Substitutions in an antibody Fv against a very-short-patch-repair endonuclease

The target is a very-short-patch-repair endonuclease from Prevotellaceae, or possibly one domain of it: MLPTRISNLIYSKEQRQQLRKEATPAERILWRHLQKRQVEGLKFRRQHGISLYVLDFYCPEIKLCIEADGAVHDTPEAREHDLERTRLLESNGIKVIRFRNEEIENNIEDVIQVIRKVARDRLAHAGIHPEKP

The starting Fv is: VH: QVQLQQSGPRLVRPSQTLSLTCAISGDSVSSTGASWSWIRQSPSRGLEWLGRTSLFGKWRNYYAVSVKSRITVNPDTSRNQFTLQLNSVTPEDTALYYCARRGSSKDGSFYFAYWGQGTLVTVSS VL: QSALTQPASVSGSPGQSITISCTGTSSDIGAYDLVSWYQQHPDKAPKVLLYDVSKRPSGVSSRFSGSKSGNTASLTISGLQAEDQADYHCSSYDTSQGWVFGGGTKLTVL

Predicted structure:
């Protein structure tokens, strides 16, 4: 866990960046299908802050993070940042699944079905605990 | 019981449009959670998913990148069928074409449970 | 040029166990537990053997089992029989590419 002082500065910086971004068409489409407990009766939250990061969509009940990614996220620097972020989230028992914006915009049915499948699997395991060695 | 019956020409000339039809019995093309796909098979490429149509709020199509510029998959609710159209064909499009239905979305089944009988389409002058 | 890599062929004698591998990436097999396996006899359409990595539809013999580790899925056929001689295809979902298939594996029963 990062020191509180450093966490506050970095956390605030990432949050400011997210607040300046408008929701993309893909994020709006995805939220339309996640809101109001439409997926397995689960509550998703938008732009949930955890540690140093802001999650696009997060369900605390099953510790599931859903990210909408654009094609520009394929740079080496973006990939390294995503790997570090994923490792931190996974160390806290949070499952991360990602969909490209094109897939959300053009294939929302399959996107939602994948989300339902992952949600059912995590619900079936009763407790959403970090994997034990 | 769901059954898929294919029809369409077996010989197509280069640069023309390949058109196939898949008639559905035992289910509706409009069934919620169903996905209606075309898949082809060749010795060099094996099985290759081409695209699908499904009803999810509205009719939605999704196509494989390799054919996206040339393919259309359309439902026909009045005849309870769906079609494949592949434009500007070349001999590389010679393959055994299948229509297929993915299982129910409610049980999370992501596999092709029902297949048509297959149609060998040859693209040759 | 298949998105998923399978061996081109495998062989075994009746009664033996064999394993067919299917290797993908973190965007397909590694991302989700959505691996399916299909058996295809000559001149027949594929028939599903396994879905969701290891689940068997009703009517599929328990001699067929599946597993996955990292980006690699495996189909194991125990107690090999003559009728198991066929082509075997793996598949997975990739939300950026749609359904992806392996190149297929021809199983010969000696």
């Amino acid at each position: 866990m990062l020191p509180t002082r450093i966490s506050n500065l970095i956390y605030s910086k990432e949050q400011r960046q997210q607040l300046r971004k408008e929701a993309t068409p893909a994020e709006r489409i995805l939220w339309r299908h996640l809101q109001k407990r439409q997926v397995e009766g689960l509550k998703f939250r938008r732009q949930h802050g955890i540690s140093l990061y802001v999650l696009d969509f997060y369900c605390p009940e099953i510790k599931l993070c859903i990210e909408a990614d654009g094609a520009v996220h394929d740079t080496p620097e973006a990939r390294e940042h995503d790997l570090e972020r994923t490792r931190l989230l996974e160390s806290n028992g949070i499952k991360v699944i990602r969909f490209r914006n094109e897939e959300i915009e053009n294939n929302i049915e399959d996107v939602i079905q994948v989300i339902r499948k992952v949600a059912r699997d995590r619900l079936a395991h009763a407790g959403i605990h970090p994997e034990k060695p | 019981q769901v059954q898929l019956q294919q029809s369409g020409p077996r010989l197509v000339r280069p640069s023309q449009t390949l058109s196939l039809t898949c008639a559905i019995s035992g289910d509706s093309v409009s069934s919620t959670g169903a996905s209606w796909s075309w898949i082809r098979q060749s010795p060099s490429r094996g099985l290759e998913w081409l695209g699908r149509t499904s009803l999810f709020g509205k009719w939605r199509n999704y196509y494989a990148v390799s054919v996206k510029s040339r393919i259309t998959v359309n439902p026909d609710t009045s005849r309870n069928q769906f079609t494949l159209q592949l434009n500007s064909v070349t001999p590389e499009d010679t393959a055994l074409y299948y229509c297929a239905r993915r299982g129910s979305s409610k049980d999370g089944s992501f596999y092709f449970a029902y297949w048509g009988q297959g149609t060998l389409v040859t693209v040759s002058s | 040029q298949s998105a998923l890599t399978q061996p081109a062929s495998v062989s075994g004698s009746p009664g033996q166990s064999i394993t067919i591998s299917c290797t993908g990436t973190s965007s397909d097999i590694g991302a989700y537990d959505l691996v399916s396996w299909y058996q295809q006899h000559p001149d027949k359409a594929p028939k599903v053997l396994l879905y969701d990595v290891s689940k068997r539809p009703s009517g599929v013999s328990s001699r067929f089992s599946g597993s996955k580790s990292g980006n690699t899925a495996s189909l194991t056929i125990s107690g090999l029989q003559a009728e198991d001689q066929a082509d075997y295809h793996c598949s997975s979902y990739d939300t950026s590419q749609g359904w992806v298939f392996g190149g297929g594996t021809k199983l010969t029963v000696l």

The site centres on a mostly helical stretch of the target, from E103 to R120. It offers acidic side chains (E103, E109, D110), nonpolar ones (I108, V111, I112, V114) and a basic end (K117, R120), with H33 and the strand residues R98 to R100 alongside. Binder residues carry a VH or VL label throughout, and unlabelled ones belong to the target. Numbering is sequential along each chain and follows no antibody scheme.

All structures and outcomes here are computed predictions, untested at the bench. Each variant is made from the best design so far, called the working design, and compared with it.

1. VH N61T is paired with VL Y93H. VH N61 in CDR-H2 only grazes N106, while VL Y93 in CDR-L3 rests against V114. The modelled interface deteriorates, and the starting Fv remains the working design. The variant cannot be placed reliably on the target, so there are no new contacts to interpret. A smaller, more polar histidine may cover V114 poorly, but either substitution could be responsible.

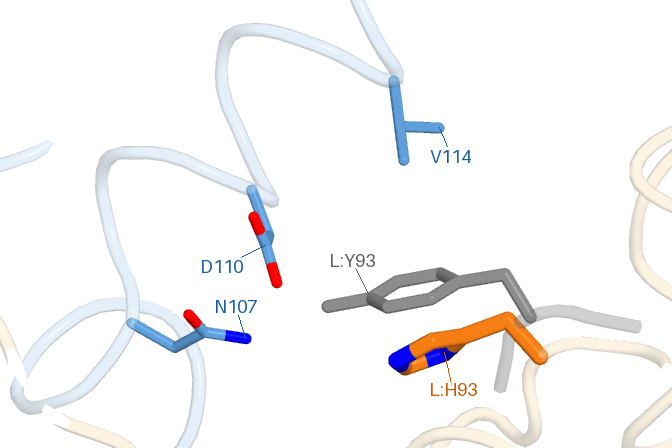
VL Y93H overlaid on the earlier pose near target N107, D110 and V114, with the old side chain gray, the new one orange and target residues blue. Only one of the repeated predictions is pictured each time, with dashes for its possible hydrogen bonds; the discussion ignores those that don't recur across predictions.

2. VH S35N and VH S105P come next. VH S35 in CDR-H1 has no consistent partner, and VH S105 in CDR-H3 lies against Q113. The result is a predicted gain, and both are carried forward. VH P105 keeps the Q113 contact and adds a backbone hydrogen bond to R120, while VH N35 just reaches D110. One like-charge pairing (VL D33 with D121) disappears and another (VL K55 with K117) appears. Proline may hold the loop in a useful shape, though its effect is not separated from the asparagine's.

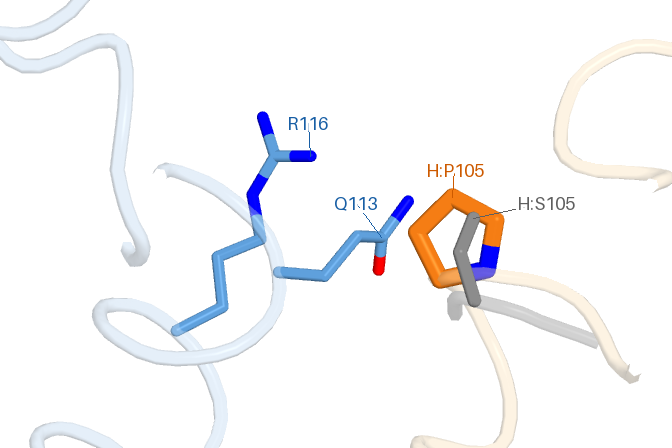
VH S105P beside target Q113 and R116.

3. VH F56E puts a carboxylate in CDR-H2, where the phenyl ring sits against H33, E109 and I112. The predicted loss is large, so phenylalanine stays. The pose shifts, and VH E56 contacts only E109. VH R52 loses its salt bridges to E109 and D110, and VH S54 its hydrogen bond to E109. New interactions from VH R60 and VH K68 do not compensate. The likely cost is twofold: nonpolar surface is removed, and a negative charge lands beside a target glutamate.

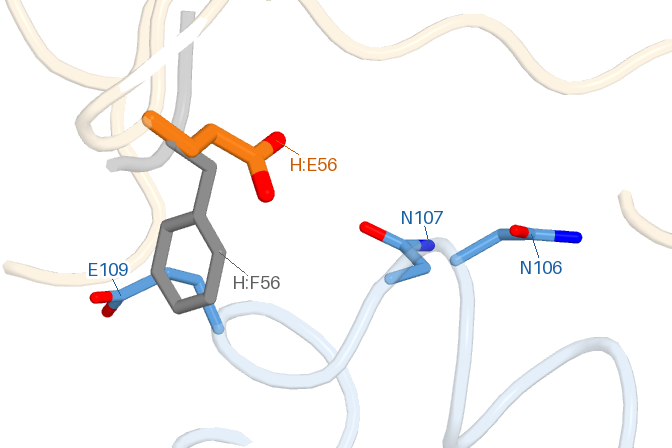
VH F56E near target N106, N107 and E109, with the earlier binder overlaid on the new pose.

4. VH F56Y adds just a hydroxyl to that same ring against H33, E109 and I112. The modelled interface deteriorates, and the variant is set aside. Tyrosine keeps the E109 contact but loses H33 and I112, and framework residue VH Y62 no longer hydrogen bonds to E103. An aromatic ring alone seems insufficient, perhaps because the hydroxyl is awkward to fit or bury in this patch.

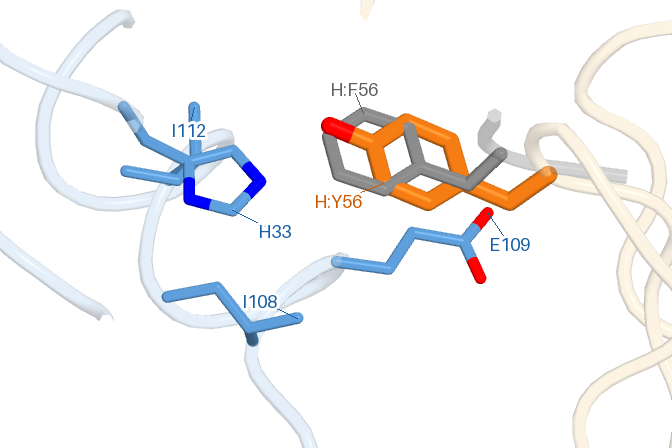
VH F56Y with target H33, I108, E109 and I112.

5. This variant combines VH F110M with VL Q97R. VH F110 in CDR-H3 lies across Q113, V114 and K117, and VL Q97 in CDR-L3 brushes E103. The modelled interface improves, and both join the working design. VH M110 contacts D110, Q113 and V114, whereas VL R97 has no steady partner. Backbone hydrogen bonds form between VH D107 and R120 and between VL D33 and K117, and VL Y93 hydrogen bonds to N107. K117 loses its salt bridge to VL D52 but also its closeness to VL K55, and VH P105 comes off Q113. Flexible methionine may let the neighbouring loops settle, although the arginine could help through longer-range attraction to the acidic surface.

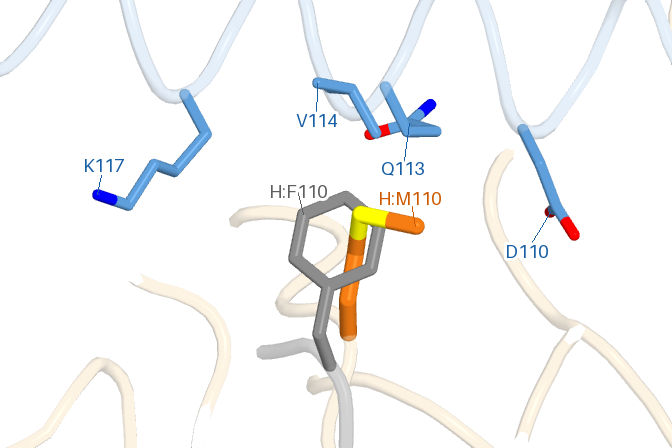
VH F110M with target D110, Q113, V114 and K117.

6. VL T95L replaces a CDR-L3 threonine that makes only glancing contact with E103. It gives a predicted gain and is kept. Leucine nestles among F99, E103, D110 and V111, with a backbone hydrogen bond to N107. New hydrogen bonds also link VH N35 to E109 and VL S96 to R100. In exchange, VH M110 and VL Y93 leave V114, VL D33 loses its bond to K117, and VL D94 comes near the like-charged E103. As the only substitution, leucine can take the credit, probably because it reaches nonpolar surface on F99 and V111 that threonine leaves uncovered.

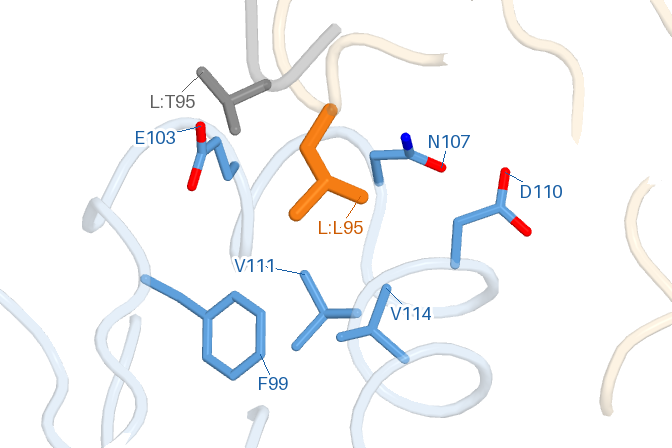
VL T95L among target F99, E103, N107, D110 and V111, with the earlier binder overlaid on the new pose.

7. VH G108L and VH S109T alter neighbours in CDR-H3. The glycine makes a backbone hydrogen bond to Q113, which the serine only skims. The prediction is essentially unchanged, and neither is adopted. VH L108 lies against R116, K117 and R120, with a backbone hydrogen bond to K117, while VH T109 stays marginal. The bond from VH N35 to E109 is lost. Covering long, charged side chains that are probably exposed may be worth little.

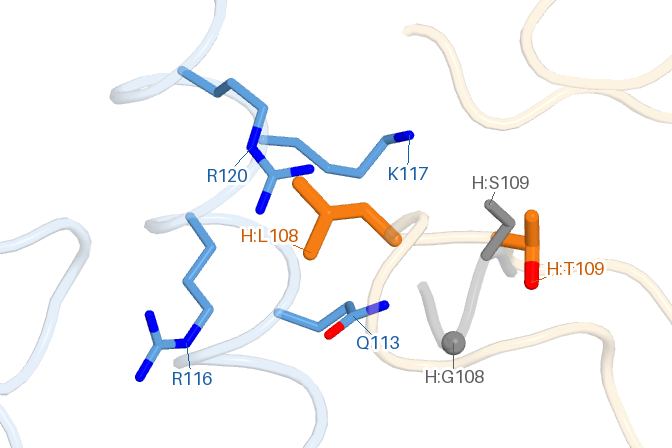
VH G108L and VH S109T near target Q113, R116, K117 and R120, with the earlier binder overlaid on the new pose.

8. VH R102Y comes with VL Y32N. VH R102 in CDR-H3 forms a salt bridge with D110, and VL Y32 in CDR-L1 hydrogen bonds to the R98 backbone while contacting F99 and V114. The modelled interface deteriorates sharply, and both are dropped. No dependable pose emerges. Removing a charge pair and an aromatic contact together plausibly weakens the predicted hold of both chains, but the share due to each is unknown.

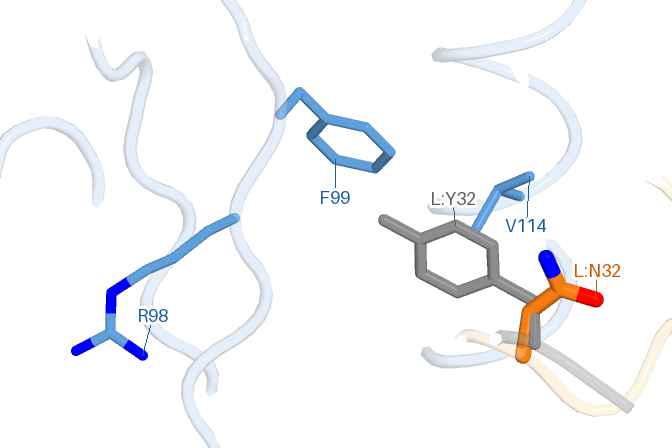
VL Y32N with target R98, F99 and V114.

9. VH F56R replaces the ring that now touches H33, I108, E109 and I112. A predicted loss follows, leaving the working design as it is. Arginine lies along E109 and forms a salt bridge with it, but gives up the other contacts, and VH N35 loses its bond to E109. As with glutamate and tyrosine, the likely problem is an uncovered nonpolar patch, which even a complementary charge does not repay.

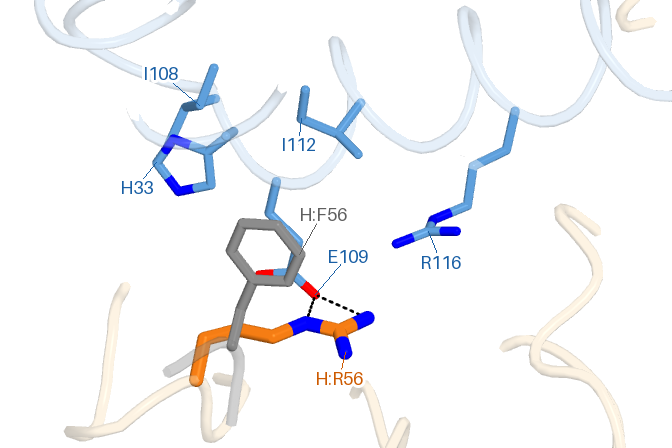
VH F56R with target H33, I108, E109, I112 and R116.

10. VH D107N and VH S109L change CDR-H3 residues at the fringe of the site. Both lightly touch Q113, and the aspartate also grazes R120. The modelled interface holds about level, so neither is kept. VH N107 has no lasting contact, and VH L109 only brushes R120. VH R102 gains a salt bridge to E109, while VL S96 loses its bond to R100. These two side chains probably engage too little to matter much.

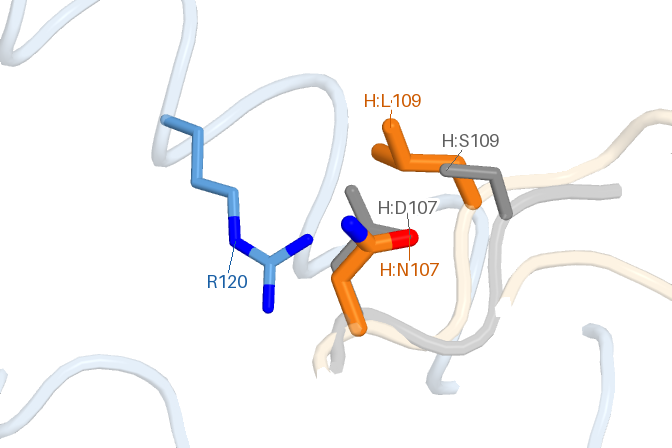
VH D107N and VH S109L near target R120.

11. VH F56Y returns, this time with VL Y93E. VH F56 covers the patch around I108 and I112, while VL Y93 hydrogen bonds to N107 and D110 and leans on the latter. The pair produces a large predicted loss and is discarded. There is no trustworthy pose to inspect. VH F56Y is unfavorable alone in variant 4, and glutamate near D110 probably adds repulsion, though the working design differs between those two comparisons.

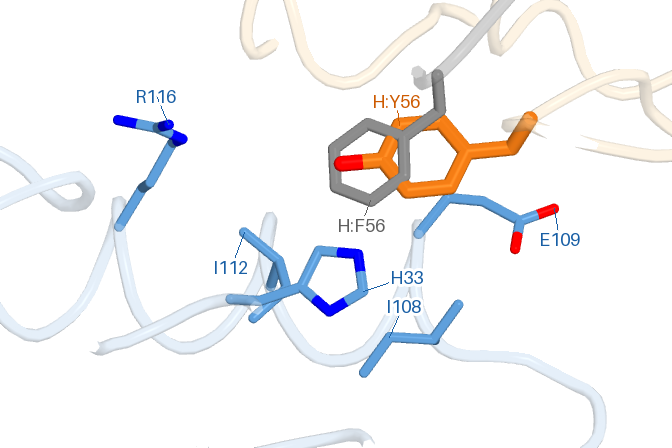
VH F56Y with target H33, I108, E109, I112 and R116.

12. VH R102S and VL D52S turn two charged residues into serines. The arginine pairs with D110, and the CDR-L2 aspartate sits against K117. Here the modelled interface deteriorates greatly, and both original residues stay. VH S102 makes no stable contact, VL S52 scarcely reaches K117, and the bond from VH N35 to E109 goes. The missing salt bridge is a likely cause, although the VL substitution may contribute.

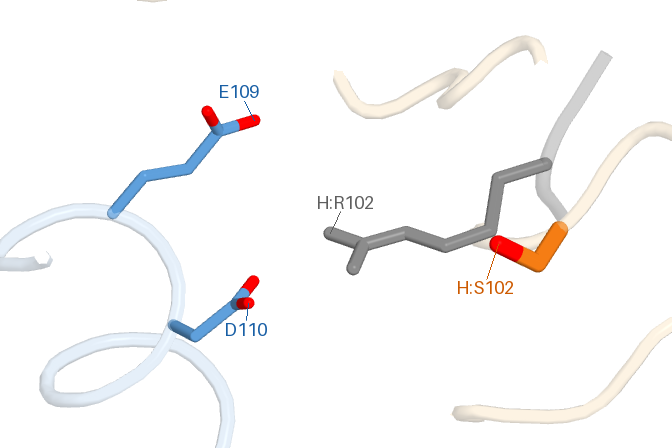
VH R102S with target E109 and D110.

13. VL Y32M is combined with VL L95W. The tyrosine contacts the R98 backbone, F99 and V114, and the leucine sits among F99, E103, D110 and V111. There is no clear predicted change, and the working design stands. VL M32 only grazes V114, while VL W95 keeps leucine's packing partners and adds V114. Hydrogen bonds from VL position 95 to N107, VL S96 to R100 and VH N35 to E109 are lost, as is the like-charge pairing of VL D94 with E103. The larger indole may offset what the tyrosine gives up, so neither substitution is shown to be neutral alone.

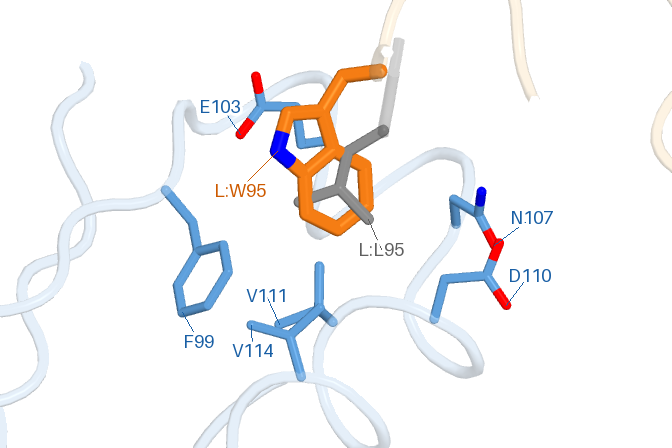
VL L95W among target F99, E103, N107, D110, V111 and V114.

14. VH R102F, on its own, swaps the salt-bridge partner of D110 for a phenyl ring. The outcome is a predicted loss, and arginine is retained. VH F102 makes only slight contact with Q113. VH M110 moves from D110 to K117, and the hydrogen bonds from VH N35 to E109 and VL Y93 to N107 disappear. Together with variants 8 and 12, this suggests that the position needs its positive charge and that bulk cannot replace it.

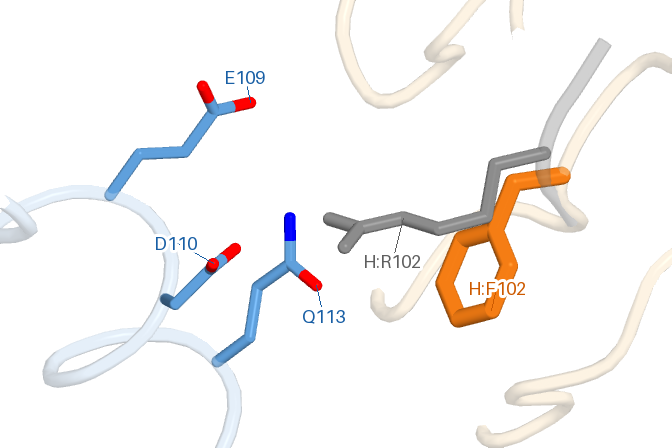
VH R102F with target E109, D110 and Q113.

The best design overall is variant 6, which carries VH S35N, VH S105P, VH F110M, VL T95L and VL Q97R. It shows a large predicted gain over the start, with moderate confidence in its modelled interface.

Its sequence is: VH: QVQLQQSGPRLVRPSQTLSLTCAISGDSVSSTGANWSWIRQSPSRGLEWLGRTSLFGKWRNYYAVSVKSRITVNPDTSRNQFTLQLNSVTPEDTALYYCARRGSPKDGSMYFAYWGQGTLVTVSS VL: QSALTQPASVSGSPGQSITISCTGTSSDIGAYDLVSWYQQHPDKAPKVLLYDVSKRPSGVSSRFSGSKSGNTASLTISGLQAEDQADYHCSSYDLSRGWVFGGGTKLTVL

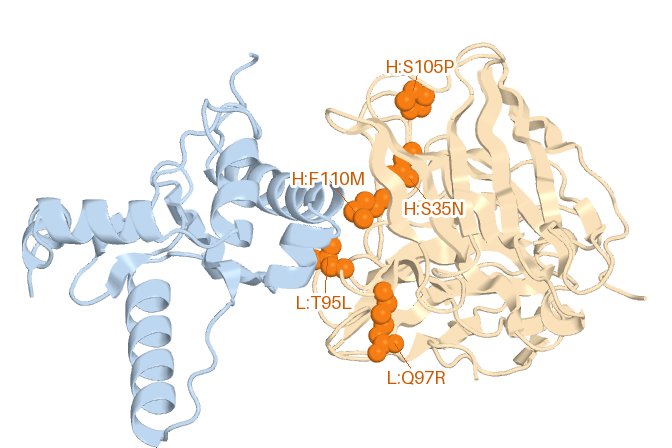
The whole final complex, with the target pale blue, the binder pale orange and the side chains that differ from the start shown as orange spheres.

Against this target, the predictions favor nonpolar side chains on two patches: phenylalanine at VH 56 over H33, I108 and I112, and leucine at VL 95 over F99 and V111. Tryptophan is also tolerated at VL 95, at least alongside VL Y32M. Around N107, E109 and D110 they favor positive charges and hydrogen-bond donors. The best supported is VH R102, while VH R52, VH S54 and VL Y93 complete the modelled network. VL Y32 adds contact with the strand, though neither VL tyrosine is varied alone. VH N35 with VH P105, and VH M110 with VL R97, are supported only as pairs.

The predictions disfavor polar or charged replacements at VH 56, even tyrosine, and uncharged ones at VH 102. New acidic side chains beside E109 or D110 also look best avoided. The substitutions at VH 107 to 109 make little difference, even when they add contacts, so extra nonpolar surface appears more useful on the target's nonpolar patches than on its basic edge.